Designing a minibinder against Pseudomonas acyl carrier protein

The target was acyl carrier protein from Pseudomonas.

Target sequence: MDIKTQIETLLSSFWDKRAQDIIDDPLSTDELGAPLDSISAVDAFVGIDKLVQRKLPVELIIRHGGYNSKVQFITEITDKVLRHLKEQPK

Starting binder sequence: SDEDDDKLVEEIKKLLEEVLEKADDGDDKDEIVDLLDQVRDLIMKLSGKFSPRFIRSSLKAIDEIIENGGDVDERGEYKLELIARFF

Folding the sequences together gives this model.
């Protein structure tokens, strides 16, 4: 499995777990809004850092306003991570 | 009230800036915990007009640092900056 697919898989799993946590929270009212805020998105990088073997500059990769959809989350982060890896090879 | 929230937000931002300065200096972890306890208490006083998701994420980030003994790494600093900026 190539690095792009591995990144996308990690992000997909992260999104799905966060969506389940929101559904399971009886006080949650966020089903229609921005599903993943930028503070929470930082935590997705624990797994990505291990995968790519470096501490990524999350402040340059994460959207400040968060993400409105799973596709946006996966696509934008994957593209920025891959661009960063290309510009700063090991 | 709106005016009470404005005062709380101003104090929250002030305390977070102080935490970030102490984290950059690399010392005073007990003081960082004390300051973040105060921030947590102030956030809990905010009215219900603030986004519940943002409040929950902010409290979680603060609690993680407190549970880690006041140790703030680069990503923790970024989270605190987002909290201060987004209020």
């Amino acid at each position: 499995m190539d690095i792009k697919t591995q990144i996308e898989t990690l992000l997909s799993s992260f999104w799905d777990k966060r969506a389940q946590d929101i559904i399971d929270d009886p006080l949650s009212t966020d089903e229609l809004g921005a599903p993943l805020d930028s503070i929470s998105a930082v935590d997705a990088f624990v797994g990505i850092d291990k995968l790519v073997q470096r501490k990524l500059p999350v402040e340059l990769i994460i959207r400040h306003g968060g993400y409105n959809s799973k596709v946006q989350f996966i696509t934008e982060i994957t593209d920025k991570v891959l661009r960063h890896l290309k510009e700063q090879p090991k | 009230s709106d005016e009470d929230d404005d005062k709380l937000v101003e104090e929250i931002k002030k305390l977070l800036e102080e935490v970030l300065e102490k984290a950059d200096d690399g010392d005073d972890k007990d003081e960082i915990v004390d300051l973040l306890d105060q921030v947590r208490d102030l956030i809990m006083k905010l009215s219900g007009k603030f986004s519940p998701r943002f409040i929950r994420s902010s409290l979680k980030a603060i609690d993680e640092i407190i549970e880690n003994g006041g140790d703030v790494d680069e990503r923790g600093e970024y989270k605190l900056e987002l909290i201060a900026r987004f209020f």

All structures and binding effects here were computed rather than measured, and may be mistaken.

The first candidate changed the starting binder's Lys79 to Ala and Leu82 to Asn, and predicted binding went down sharply. On binder helix 4, Lys79 had lain against the target's Ile39 and Val42 and formed a salt bridge with Asp43, while Leu82 had covered the target's Ser38 and Ile39. No reliable complex emerged, perhaps because small alanine and polar asparagine cover hydrophobic surface poorly. The starting design remained the template, the best design so far.

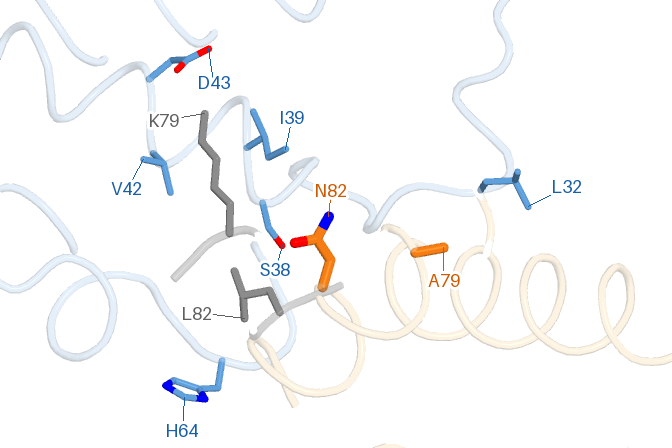
Lys79 to Ala and Leu82 to Asn near the target's Ile39, Val42 and Asp43, with old side chains gray, new ones orange and target residues blue. Here and below, any dashes link polar atoms that lie close in one sampled model; the text follows the consensus of the predictions, so the two can differ.

The effect of Phe54 to Ile, Ser57 to Arg and Lys79 to Tyr was that predicted binding became much weaker. Phe54 and Ser57, on binder helix 3, had both touched the target's Ile39, and the serine had hydrogen-bonded to its Asp37. Arginine may have been too bulky there, and tyrosine lacked lysine's charge, but no dependable placement was found.

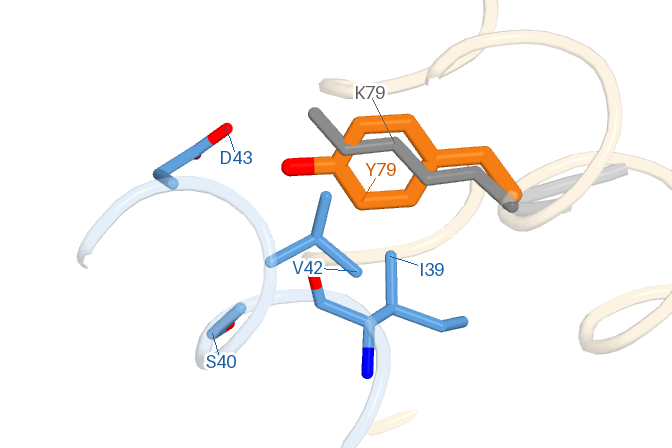
Lys79 to Tyr, overlaid on the template's pose, near the target's Ile39, Val42 and Asp43.

With Ala61 to Gly, Glu64 to Met and Lys79 to Asp, modelled affinity fell steeply. The binder's Ala61 had only grazed the target's Ile39, and Glu64 had no lasting contact. The binding position became uncertain; aspartate may have repelled the target's Asp43, and glycine may have loosened helix 3.

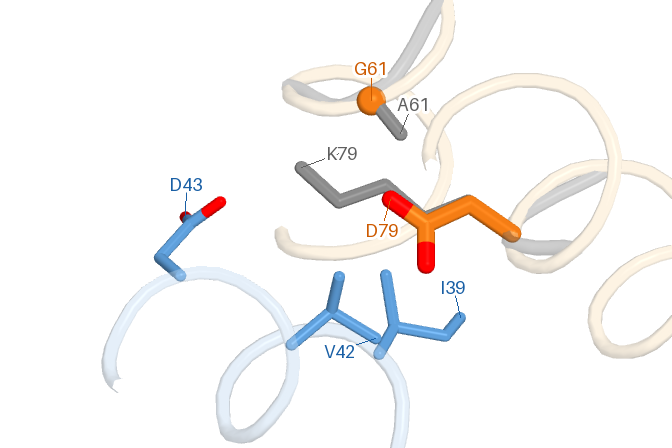
Lys79 to Asp and Ala61 to Gly, overlaid on the template's pose, near the target's Ile39 and Asp43.

After Arg53 to Gly, Arg56 to Ala and Arg75 to Leu, predicted binding dropped greatly. Arg53 had hydrogen-bonded to the backbone of the target's Ala34 and rested on Pro35 and Asp37; the other two arginines had made little or no contact. Removing positive charge opposite an acidic surface might explain why no convincing complex formed.

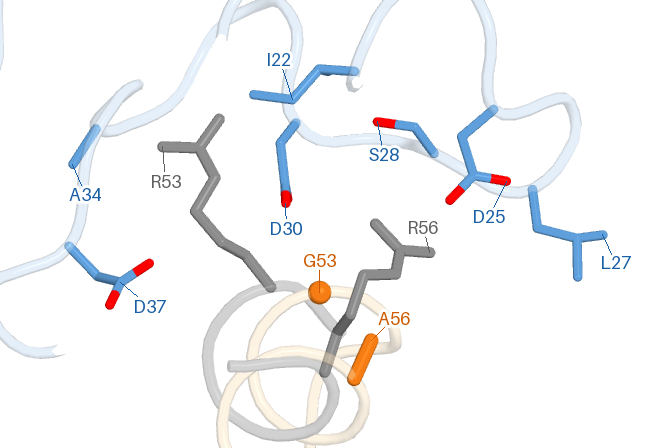
Arg53 to Gly and Arg56 to Ala, overlaid on the template's pose, near the target's Asp30, Ala34 and Asp37.

Arg53 to Glu with Ser57 to Tyr was expected to make binding far weaker. Both original residues had contacted the target's Asp37. The arrangement could no longer be modelled with confidence, possibly because an acid and a large ring suited that acidic loop poorly.

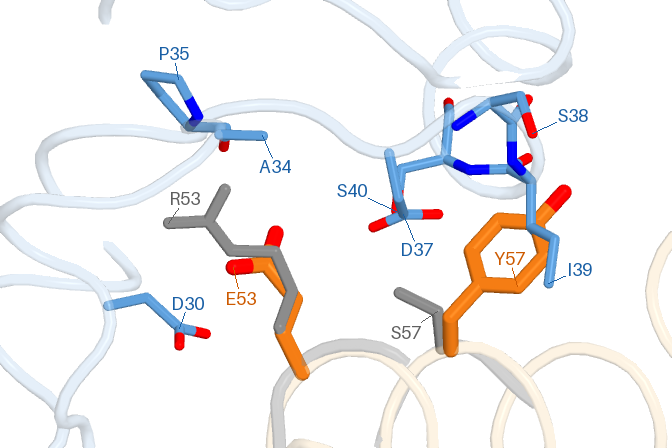
Arg53 to Glu and Ser57 to Tyr, overlaid on the template's pose, near the target's Pro35, Asp37 and Ile39.

When the binder was modified by Arg53 to Tyr and Arg56 to Glu, its computed affinity held roughly steady. The binder shifted: Tyr53 left the arginine's loop contacts for the target's Ile22, Glu56 made no lasting contact, and the binder's Lys60 gained a salt bridge to the target's Asp43. The new contacts may have offset the losses. The template was kept.

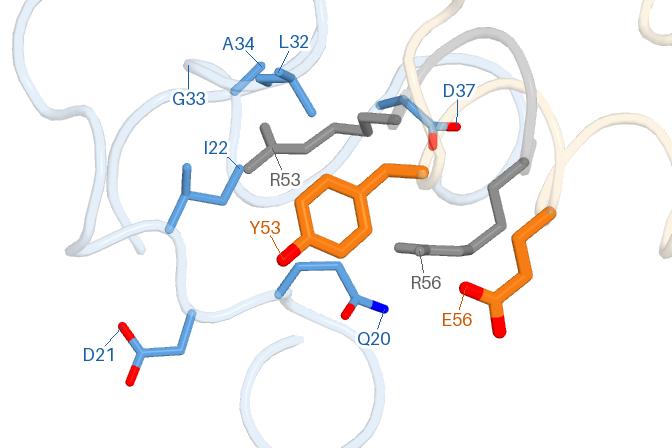
Arg53 to Tyr and Arg56 to Glu near the target's Ile22, Ala34 and Asp37.

On changing Glu74 to Trp, Tyr78 to Leu and Lys79 to Phe, predicted binding went down greatly. In helix 4, Glu74 had brushed the target's Lys55, and Tyr78 had lain on its Val42 and Val58. No trustworthy complex resulted, suggesting that hydrophobic bulk alone could not replace this mix of packing and charge.

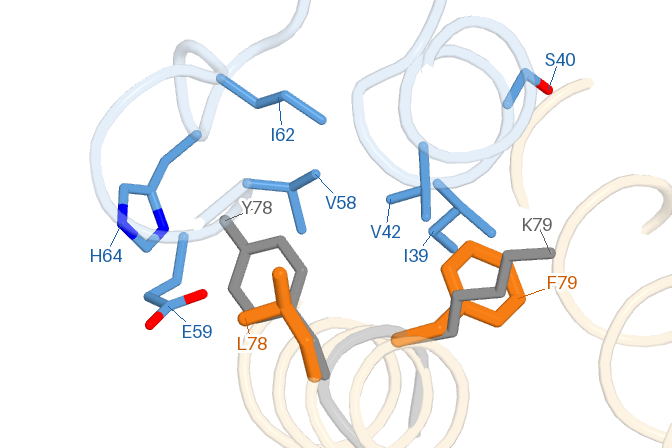
Lys79 to Phe and Tyr78 to Leu, overlaid on the template's pose, near the target's Ile39, Val42 and Val58.

The result of Glu64 to His and Lys79 to Leu was that modelled binding became much weaker. The binder found no settled position. Since Glu64 had held no steady contact, suspicion fell on leucine's inability to pair with the target's Asp43, although the two changes were not separated.

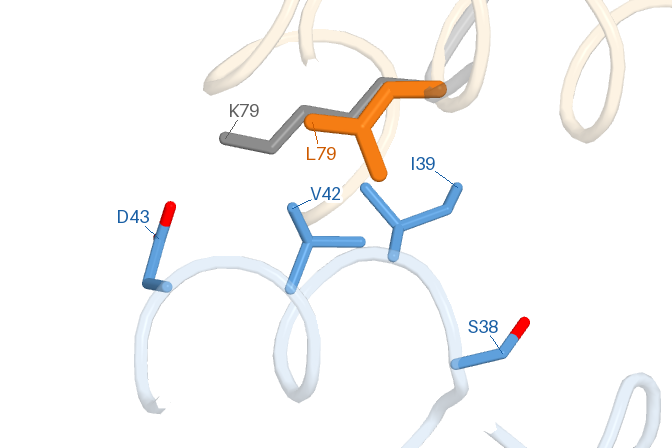
Lys79 to Leu, overlaid on the template's pose, near the target's Ile39, Val42 and Asp43.

Through Ser58 to Pro alone, modelled affinity fell. The serine had scarcely reached the target's Ile39, yet the complex became uncertain. Proline lacks the backbone hydrogen that a helix needs, so it probably distorted binder helix 3.

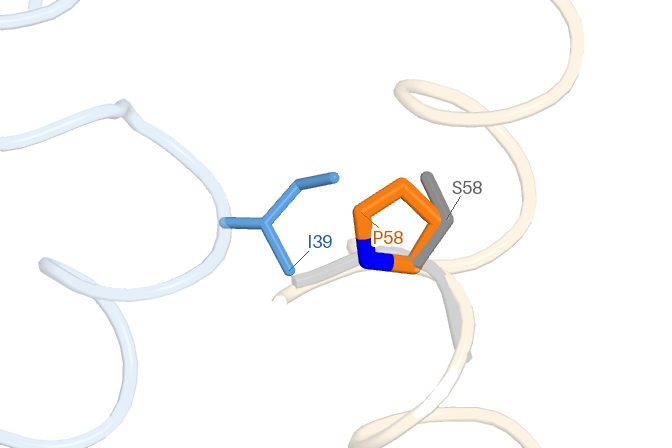
Ser58 to Pro, overlaid on the template's pose, near the target's Ile39.

With Phe54 to Gln, Glu74 to Ala and Lys79 to Arg, predicted binding went down sharply. Arginine preserved the charge at position 79, but no reliable complex appeared. Its broader tip may have fitted poorly, or polar glutamine may have been a poor substitute for Phe54 against the target's Ile39.

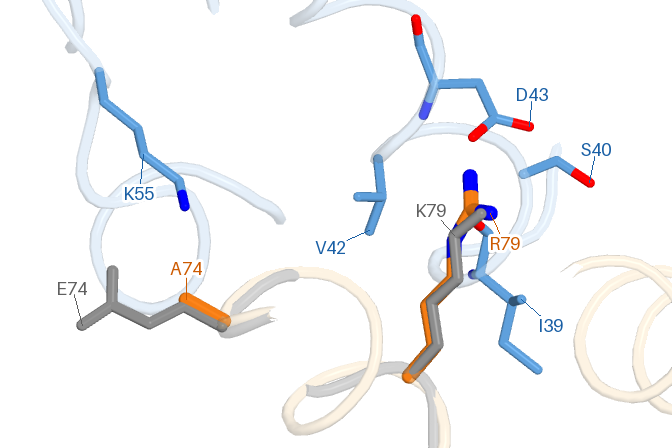
Lys79 to Arg and Glu74 to Ala, overlaid on the template's pose, near the target's Asp43 and Lys55.

The effect of Ser51 to Glu was that predicted binding became stronger. Neither residue at this binder loop position touched the target steadily, so direct contacts did not explain the gain. Elsewhere, the binder's Leu82 now met the target's Val58, and its Phe86 met the target's Arg63. This candidate became the template.

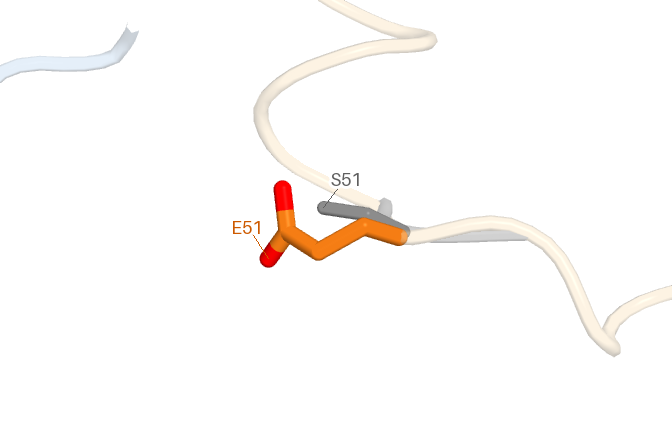
Ser51 to Glu, with the old binder overlaid on the new pose and no target residue close enough to draw.

When Lys79 to Val was made on the new template, computed affinity fell. Valine still lay against the target's Ile39 and Val42, but the salt bridge to Asp43 was gone. This single change suggested that lysine's charged tip mattered in addition to its hydrocarbon stem.

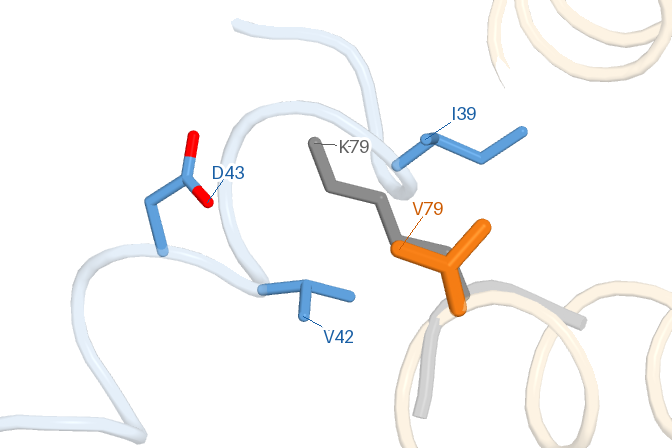
Lys79 to Val near the target's Ile39, Val42 and Asp43.

After Phe86 to Met, predicted binding went down. Near the end of helix 4, the ring had rested on the target's Ser38, Arg63 and His64, with a backbone hydrogen bond to His64. Methionine only skimmed Ser38 and His64, and the binder's Tyr78 lost its hydrogen bond to the target's Asp49. Despite some new contacts elsewhere, the flexible chain seemed a poorer anchor than the ring.

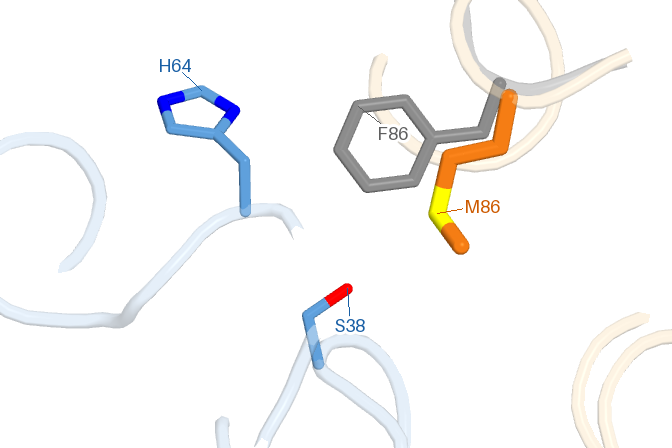
Phe86 to Met, with the old binder overlaid on the new pose, near the target's Ser38 and His64.

Ala61 to Lys, Arg75 to Glu and Phe86 to Leu were expected to make binding much weaker. In this template, Arg75 had formed a salt bridge with the target's Asp43 and lain on its Val46. The candidate had no dependable placement; charge reversal, loss of the ring and crowding near the target's Ile39 could each have contributed.

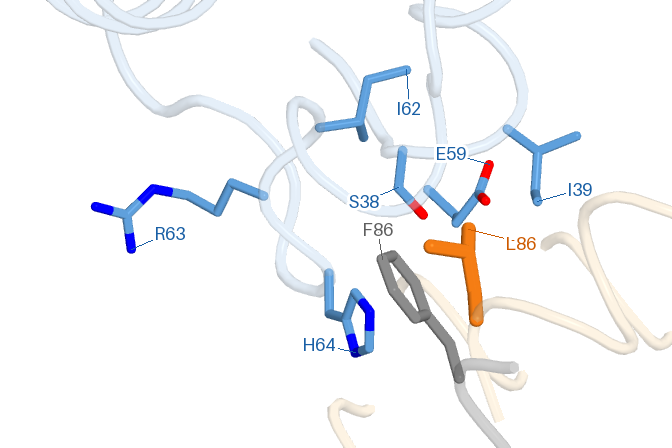
Phe86 to Leu near the target's Ser38, Arg63 and His64.

Through Lys79 to Gln and Glu81 to Pro, modelled affinity fell steeply. Glutamine kept the packing on the target's Ile39 and Val42 but lost the salt bridge to Asp43. Proline gave up Glu81's salt bridge to the target's Lys55 and probably disturbed helix 4, where Tyr78 lost a hydrogen bond to the backbone of the target's Leu56.

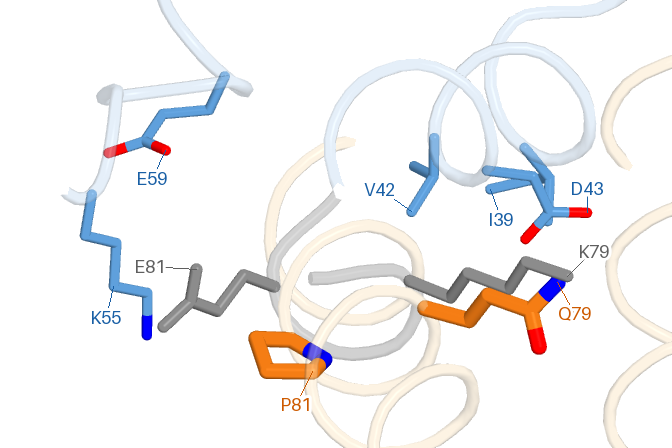
Lys79 to Gln and Glu81 to Pro near the target's Asp43, Lys55 and Glu59.

With Ala61 to Val and Phe86 to His, predicted binding dropped greatly. Valine, like alanine, hardly touched the target's Ile39, while histidine kept none of the phenylalanine's contacts. The binder shifted, and its Arg75 traded the target's Asp43 for Asp49. Either the added bulk or the more polar ring could have unseated it.

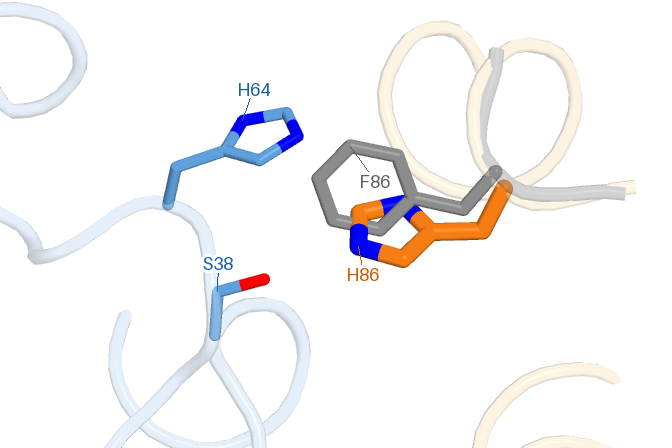
Phe86 to His, with the old binder overlaid on the new pose, near the target's Ser38 and His64.

The result of Ser58 to Ala, Glu81 to Tyr and Ile83 to Phe was that modelled binding became stronger. Glu81 had paired with the target's Lys55 but sat close to the like-charged Glu59; tyrosine gave up that pairing and lay against Glu59, plausibly relieving repulsion. Phe83 kept the packing on the target's Ile39, and helix-favoring Ala58 still only grazed it. The binder's Ser57 gained a hydrogen bond to the target's Ser40, and Leu82 reached its Val42, while Phe86 left Arg63. All three changes passed into the template, their separate shares unknown.

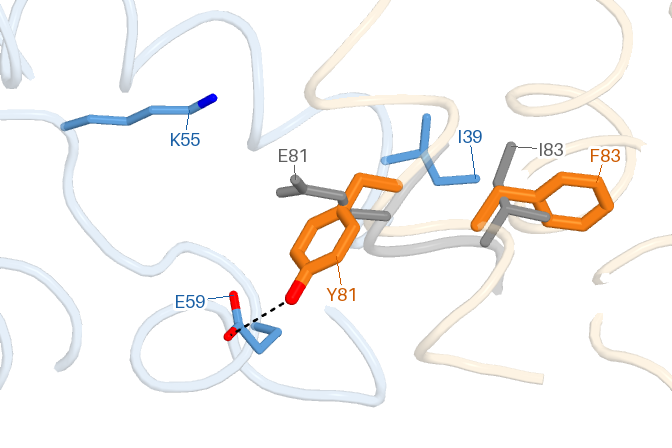
Glu81 to Tyr and Ile83 to Phe near the target's Ile39, Lys55 and Glu59.

When the binder was modified by Tyr78 to Arg and Arg85 to Val, its computed affinity rose. Arg78 lost tyrosine's contact with the target's Val42 but still lay along Lys55 and Val58, kept the hydrogen bond to the Leu56 backbone, and turned a hydrogen bond with Asp49 into a salt bridge. The binder's Glu74 also paired with the target's Lys55. Position 85 remained marginal, brushing the target's His64 instead of Glu59, so the new charge pairs were a plausible, though unisolated, cause. Both changes joined the template.

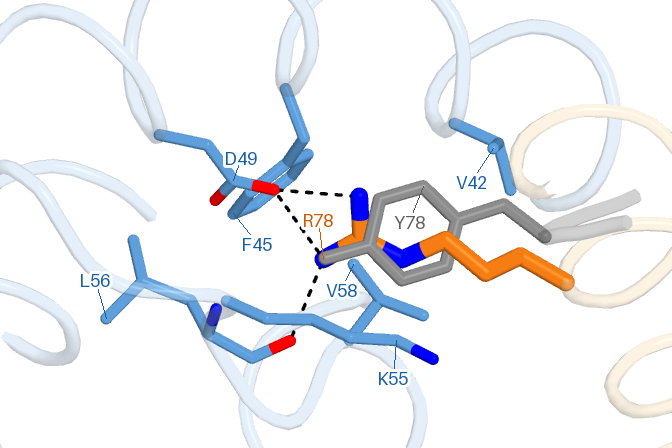
Tyr78 to Arg near the target's Asp49, Lys55, Leu56 and Val58.

After Met44 to Ile, Phe83 to Met and Phe86 to His, predicted binding went down. Position 44, in binder helix 2, made no lasting contact either way, and Met83 still met the target's Ile39. His86 hydrogen-bonded to the target's Ser38 and His64 but lost the phenylalanine's packing on Glu59 and Ile62, perhaps a poor exchange. The template was kept.

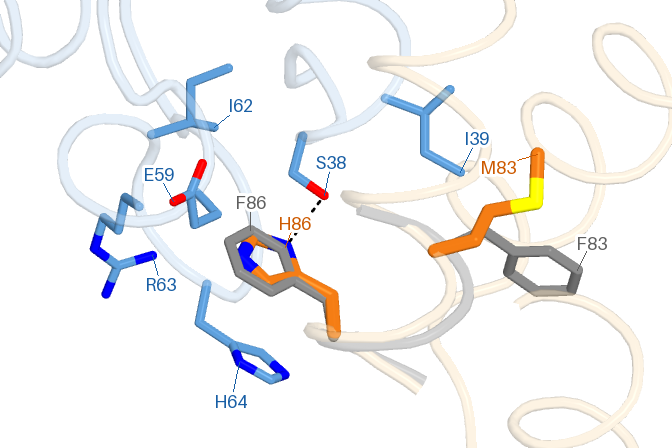
Phe86 to His and Phe83 to Met near the target's Ser38, Ile39, Ile62 and His64.

The best design therefore carried Ser51 to Glu, Ser58 to Ala, Tyr78 to Arg, Glu81 to Tyr, Ile83 to Phe and Arg85 to Val. It was predicted to bind far better than the starting design, with a confidently modelled interface.

Final binder sequence: SDEDDDKLVEEIKKLLEEVLEKADDGDDKDEIVDLLDQVRDLIMKLSGKFEPRFIRSALKAIDEIIENGGDVDERGERKLYLFAVFF

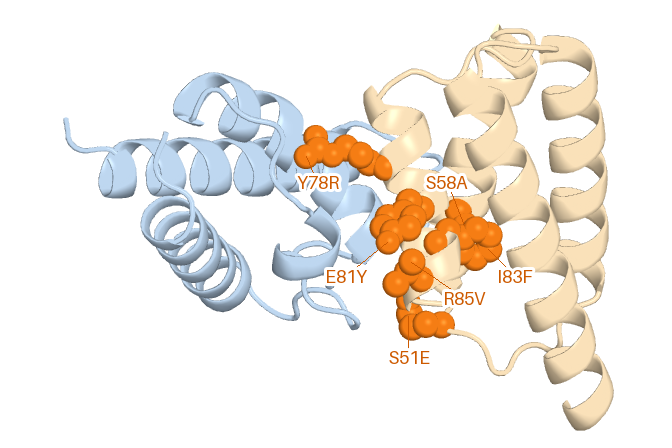
The whole final complex, with the target pale blue, the binder pale orange and side chains that differ from the start as orange spheres.

The predictions favored a hydrophobic center ringed by complementary charges. The binder's Phe54, Phe83, Leu82 and the stem of Lys79 covered the target's Ile39 and Val42, while Phe86 lay across the target's Ser38, Glu59, Ile62 and His64. Around them, long basic side chains met the target's acids: Arg75 and Lys79 at Asp43, Arg78 at Asp49, and Arg53 and Arg56 at Asp30, though that last pair had proved replaceable in one early candidate. Small, polar Ser57 suited the target's Asp37 and Ser40, Glu74 its Lys55, and neutral Tyr81 its Glu59. Glutamate was favored at binder position 51 without a clear structural reason.

The predictions argued against replacing Lys79 or Phe86, since every candidate that did so fared worse, and against proline within the contacting helices. Less directly, because other changes came with them, they also disfavored bulky residues at binder positions 57 and 61 and acidic side chains facing the target's Asp43.